Nanobody variants against a bacterial DOD-type homing endonuclease domain-containing protein

Target sequence: MIIMQKNVNSQSSTEGLLIAFFERNGCVRLVNEKRREQEGQKYKKGYEVRLVAYSEEELKIMRQLLLRVGFKVGKSYKKHYQIIQPIYGKTAVKWFTGRAKKLSS

Starting nanobody, numbered sequentially along the chain: QVQLVESGGGLVQPGGSLRLSCAASGFTFSNAYMNWYRQVPGQGLEWVTSISTSGIPLYADSVKGRFTVSRDNPKSTVSLQMNSLKPEDTGVYYCMAITMTDDLTFHWGQGTQVTVSS

Modelled complex:
């Protein structure tokens, strides 16, 4: 009972903070399924969520929260003084967009 | 032993203000990512706000512009100024610290009741 309650509370706190990061300045890439069917291997875009960290502290928190939810954390990279944490796949896109109040640009 | 003690809750009319405080001990406060959560009646636990070790805040959309989080590292306290309170803000407010020795560890206070009612 205590373990079950603790895990539920931990999941809620993890999700809330991840969604807050996403809503702040995260974004998604959607796949155009009709164009992918038409172009086959020439269509290079995949489903992706990007979180943007302002510091190494934020990046460490983001990565650990993503692991708690069950996502694999890929390589982060710097772009114009920002640290980008990508999460690949349709599951990640559905997870974030289904929980966020808005889609990030 | 880690302790987080919330205070400043109470009964307030809609449109009123309250200031919550969280006193921390038993860990290096300046290295902790500090958070406020609330348990709303009939709802699950809801994230409200966070403040980084360097003082950068993050807010839930429902409280942006009304709530201000701050920290005082020398005093090991985090505060939540709540303005323009609404009945929907009623709940038990918890302070939570994230510490990073190896993995994230969540430390919770016991909570303070906030009631917004006529």
């Amino acid at each position: 009972m205590i373990i079950m309650q603790k895990n539920v509370n931990s999941q809620s706190s993890t999700e809330g903070l991840l969604i807050a990061f996403f809503e702040r300045n995260g974004c998604v890439r959607l796949v155009n399924e009709k164009r992918r069917e038409q172009e086959g291997q020439k269509y290079k875009k995949g489903y992706e969520v990007r979180l943007v960290a302002y510091s190494e502290e934020e990046l460490k928190i983001m990565r650990q929260l993503l692991l708690r939810v069950g996502f694999k954390v890929g390589k982060s990279y710097k772009k114009h003084y920002q640290i980008i944490q990508p999460i690949y796949g349709k599951t990640a896109v559905k997870w974030f967009t289904g929980r966020a109040k808005k889609l990030s640009s | 032993q880690v302790q987080l003690v919330e205070s400043g809750g109470g009964l307030v009319q809609p449109g009123g203000s309250l200031r919550l405080s969280c006193a921390a001990s038993g860990f290096t406060f300046s290295n902790a990512y500090m958070n406020w959560y609330r348990q709303v009646p009939g709802q699950g636990l809801e994230w409200v706000t966070s403040i980084s070790t360097s003082g950068i805040p993050l807010y839930a959309d429902s409280v942006k512009g009304r709530f201000t989080v701050s920290r005082d590292n020398p005093k090991s306290t985090v505060s939540l100024q709540m303005n323009s309170l609404k009945p929907e803000d009623t709940g038990v407010y918890y302070c939570m610290a994230i510490t990073m020795t190896d993995d994230l560890t969540f430390h919770w206070g016991q909570g303070t009741q906030v009631t917004v009612s006529s």

All structures and binding outcomes here were computed, and none was measured.

Variant 1. With S52Y and F106W, the predicted hold on the target was far looser than that of the baseline, the starting nanobody. S52 in CDR2 had grazed target E57, and F106 in CDR3 had rested against target S13 and R68. Both replacements added bulk and may have crowded the interface, but no reliable pose emerged to show this.

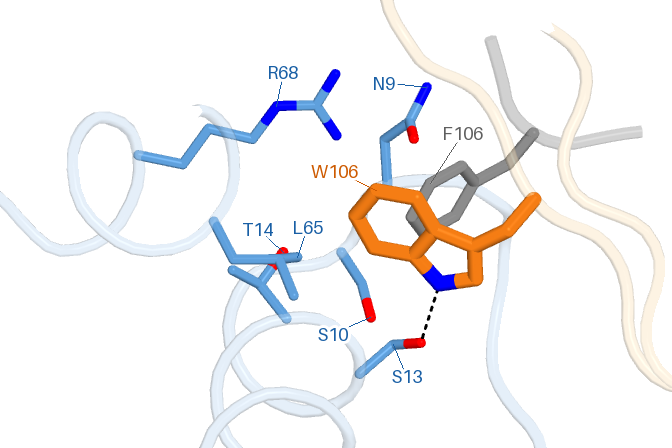
F106W near target S13, L65 and R68, with the old side chain gray, the new one orange and target residues blue. Each close-up shows one of several predicted models, with close polar atoms joined by dashes; the text follows the consensus of the predictions, so the two can differ.

Variant 2. Modelled engagement of the target waned with Y33L and T105F. Y33 in CDR1 had lain against target E57 and I61, while T105 in CDR3 had only brushed target R68. Leucine lacks tyrosine's ring and hydroxyl, a plausible cost, though the new contacts could not be established.

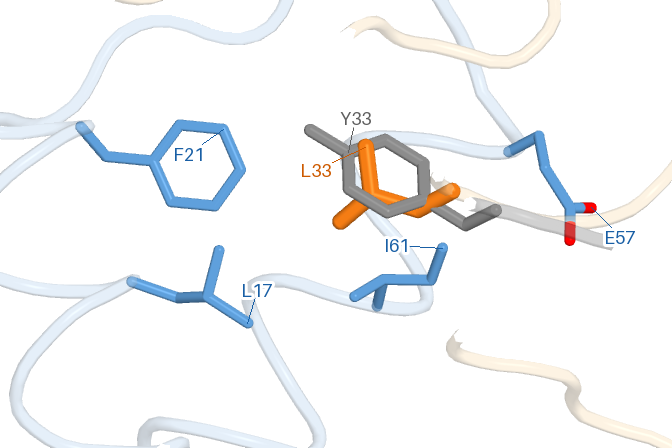
Y33L beside target F21, E57 and I61.

Variant 3. Y33E, D103N and L104M seemed to strongly disfavor the predicted complex, leaving no dependable pose. In CDR3, D103 had skimmed target Q64, while L104 had packed against target Q64 and L65 and hydrogen-bonded to R68 through the backbone. Glutamate at 33 may have been repelled by target E57, although no mutation was tested alone.

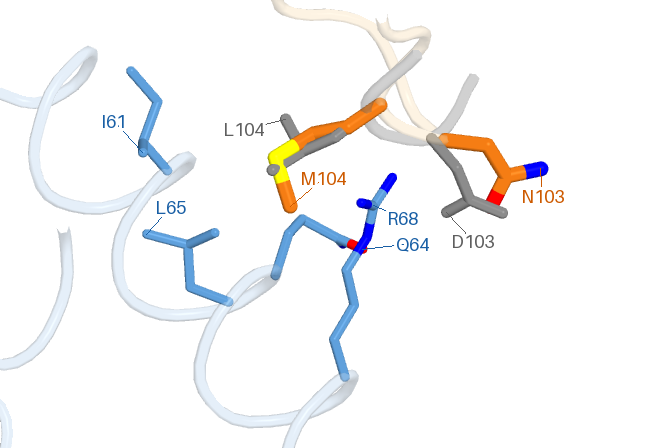
L104M and D103N overlaid on the earlier pose, near target Q64, L65 and R68.

Variant 4. Once Y33I, L58I and L104E were in the sequence, expected affinity was much lower. L58 in CDR2 had contacted target A20, F21 and R24. The placement of the new side chains was uncertain, but losing the ring at 33 or putting a charge beside the greasy target L65 could each have hurt.

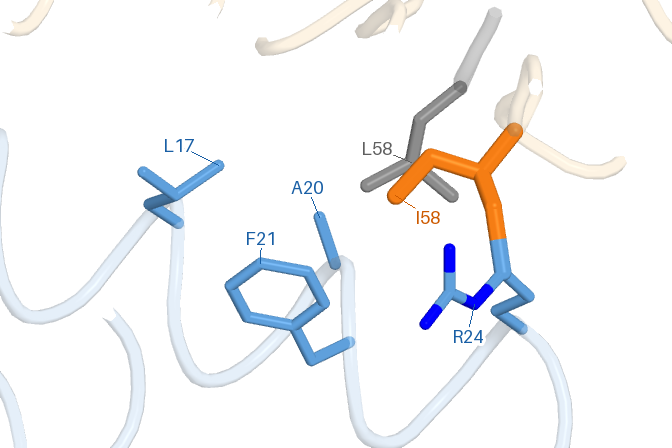
L58I beside target A20, F21 and R24.

Variant 5. In simulations, the I98Q and L104I variant was predicted to bind far less favorably than the baseline and had no convincing pose. I98 in CDR3 had lightly touched target L17. Glutamine may have been too polar for that setting, or isoleucine's earlier branch may have spoiled the fit against target Q64 and L65.

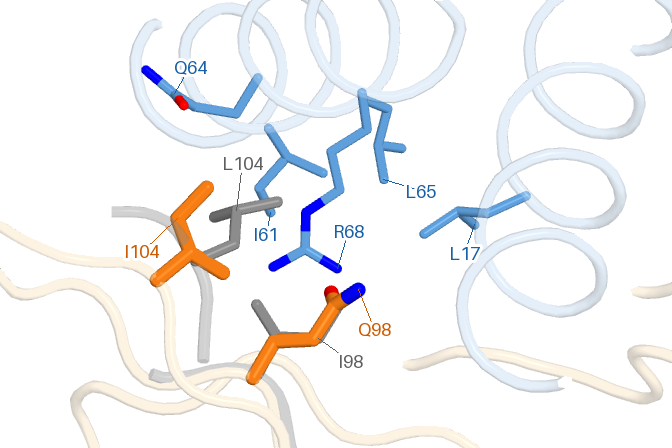
L104I and I98Q overlaid on the earlier pose, near target L17, Q64 and L65.

Variant 6. Y33F with T105R had a looser predicted hold than the baseline. Phenylalanine kept the ring that had met target E57 and I61 but dropped the hydroxyl, and arginine brought positive charge near target R68. With the pose unresolved, either could have been responsible.

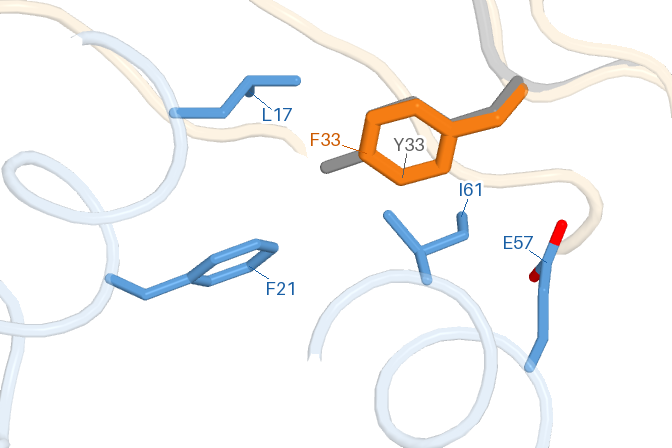
Y33F beside target F21, E57 and I61.

Variant 7. Computed engagement waned sharply with Y33F and S52K. Lysine might have paired with target E57, which S52 had just reached, but no trustworthy pose formed. Its length may have been awkward there, and the missing hydroxyl at 33 remained a possible cause.

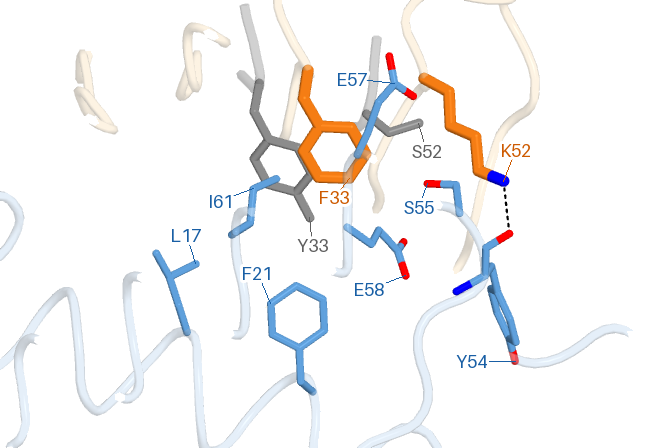
Y33F and S52K near target F21, E57, E58 and I61.

Variant 8. T53I and L104F seemed to leave predicted complex formation about unaffected. At 53 in CDR2, isoleucine still touched target E57 but lost both of threonine's hydrogen bonds to it. F104 kept the backbone bond to target R68 and extended its packing from Q64 and L65 to I61 and R68. Gain and loss may have cancelled, and the baseline was retained.

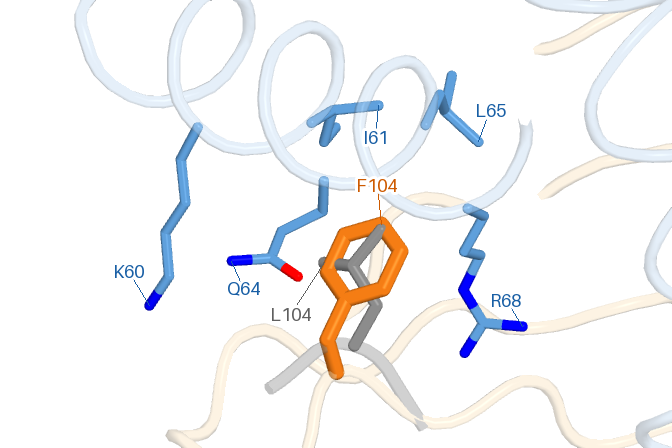
L104F among target I61, Q64, L65 and R68.

Variant 9. With N35W and L104D in place, expected affinity was much lower and the pose was indeterminate. N35 in CDR1 had made only marginal contact with target L17, and tryptophan may not have fitted there. Aspartate also removed the hydrophobic side chain that had covered target L65.

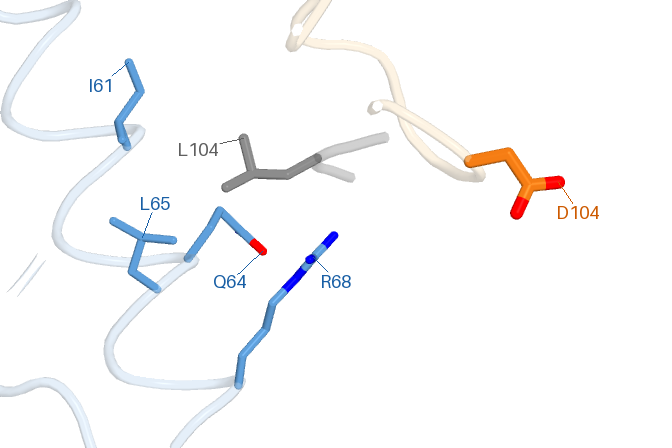
L104D overlaid on the earlier pose, near target Q64, L65 and R68.

Variant 10. The T53S and P57K variant was predicted to bind more favorably than the baseline. S53 kept both hydrogen bonds to target E57, one through the backbone, while giving up threonine's packing. Binder position 57 made no lasting contact as either residue, but neighbouring I56 gained contact with target Y54. Losing a methyl group or a rigid proline may have let CDR2 settle differently. Both mutations entered the baseline.

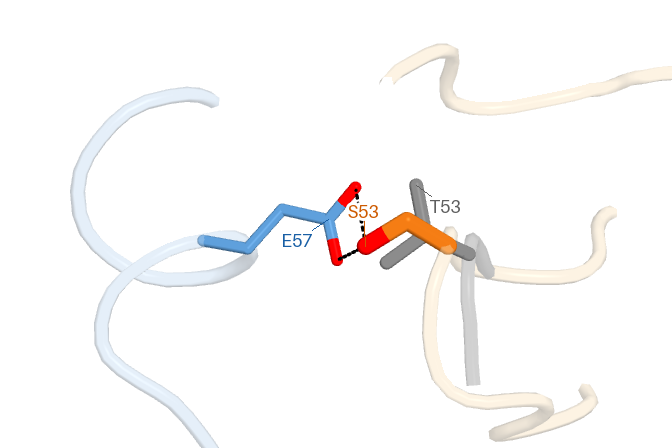
T53S beside target E57.

Variant 11. Against this new baseline, S52T with T105E had a far looser predicted hold. The replaced residues had only grazed target E57 and R68, respectively. Glutamate could in principle have paired with that arginine, but no reliable pose appeared, and the old contacts did not explain the loss.

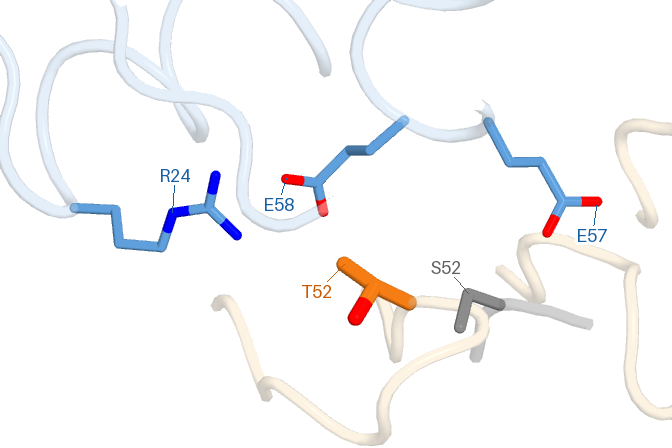
S52T near target R24, E57 and E58.

Variant 12. Modelled engagement fell steeply with S52T and T101D. T101 in CDR3 had formed a backbone hydrogen bond to target K60. Aspartate might have altered the loop's shape despite complementing the lysine's charge, though the pose was too uncertain to tell.

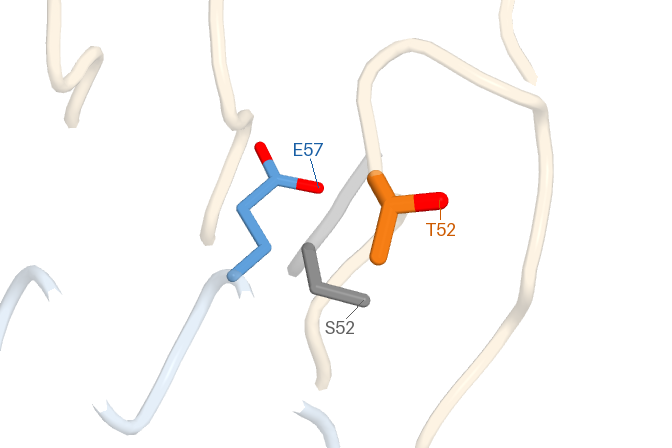
S52T beside target E57.

Variant 13. S52T and S53T, the latter a reversion, seemed to strongly disfavor the computed complex, and no credible pose remained. Both serine and threonine at 53 had previously hydrogen-bonded to target E57. Two adjacent branched side chains may have strained CDR2 in this sequence.

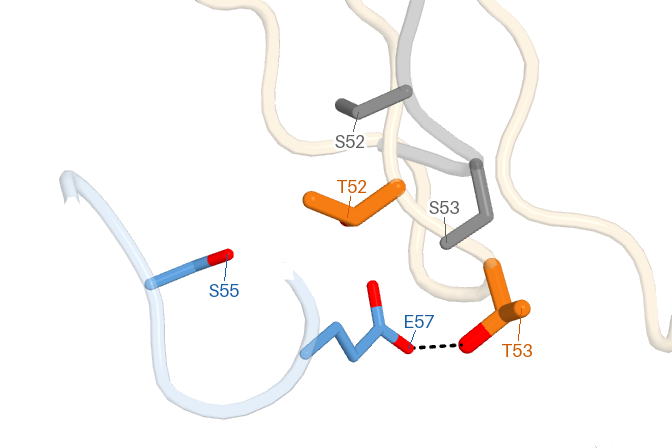
S53T and S52T near target S55 and E57.

Variant 14. Once S52T, L58T and I98V were in the sequence, predicted affinity was much higher, and the pose shifted. T52 packed against target E57 and E58. T58 exchanged leucine's contacts with target A20 and F21 for one with Y54, and added a hydrogen bond to R24 while still lying against it. V98 met target I61, whereas isoleucine had brushed L17. Binder Y33 gained packing against target F21 and E58 and a hydrogen bond to E58. Framework Y37 lost its packing and hydrogen bond with target S13, while binder D61 escaped the like charge of target E23. Given the earlier S52T results, the smaller residues at 58 and 98 may have enabled this arrangement. All three mutations were carried forward.

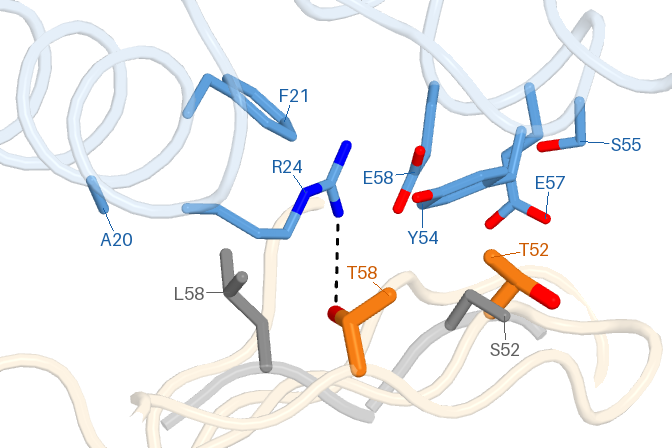
L58T and S52T near target R24, Y54, E57 and E58.

Variant 15. In simulations, Y33W with S53D had far less favorable computed binding than the updated baseline, without a dependable pose. Tryptophan removed the hydroxyl from a residue that had hydrogen-bonded to target E58 and packed against F21 and I61. Aspartate replaced a partner of target E57 with a like charge, probably an added penalty.

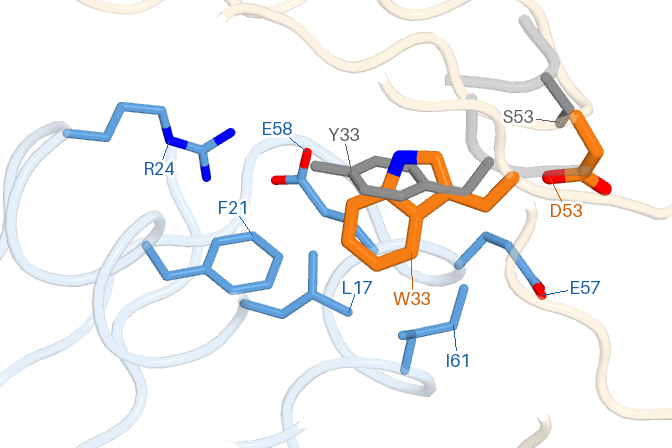
Y33W and S53D near target F21, E57, E58 and I61.

Variant 16. S53R with F106V had a far looser predicted hold, and the pose moved. R53 kept the backbone bond to target E57 and added packing and a salt bridge. However, V106 reached only target L17, where phenylalanine had covered S13, T14 and L65. Binder Y33, W47 and M96 gained contacts with target E57, Y54 and L17, respectively, but Y33 left target F21, W47 left A20, and T58 lost its bond to R24. The salt bridge apparently could not offset these losses.

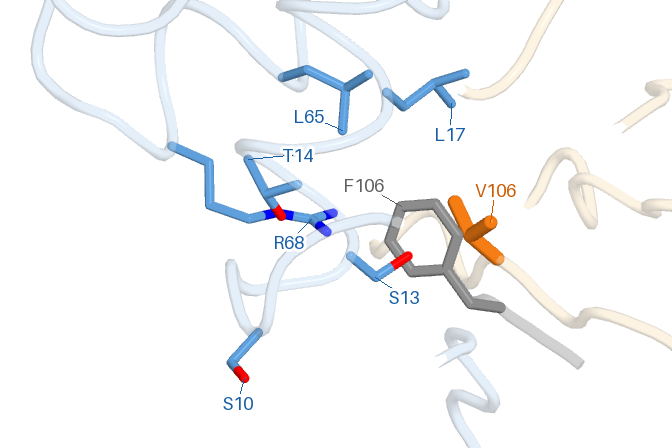
F106V near target S13, T14, L17 and L65.

Variant 14 was the best design overall, with a confidently modelled interface and far better predicted binding than the start. It carried S52T, T53S, P57K, L58T and I98V.

Final sequence: QVQLVESGGGLVQPGGSLRLSCAASGFTFSNAYMNWYRQVPGQGLEWVTSITSSGIKTYADSVKGRFTVSRDNPKSTVSLQMNSLKPEDTGVYYCMAVTMTDDLTFHWGQGTQVTVSS

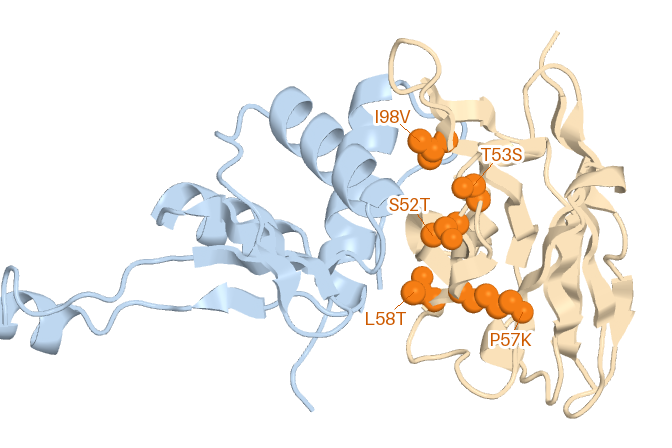
The final complex, with the target pale blue, the binder pale orange and side chains that differ from the start as orange spheres.

The predictions favored small hydroxyl-bearing residues in CDR2: T52 against target E57 and E58, S53 hydrogen-bonded to target E57, and T58 bonded to target R24. T52 succeeded only alongside T58 and V98. They also favored tyrosine at 33, which combined packing against target F21 and I61 with a hydrogen bond to E58.

In CDR3, the models favored hydrophobic side chains, with V98, M100 and L104 around target I61, and F106 against target S13, T14 and L65. Phenylalanine appeared tolerable at 104. Framework L45, W47 and W108 completed the interface at target M4, A20 and R24, and V8 and S13, respectively.

The predictions argued against replacing Y33 or F106, placing long or bulky residues at 52, and putting acids at 53 or 104. Because mutations always came in groups, these preferences remained inferences about combinations.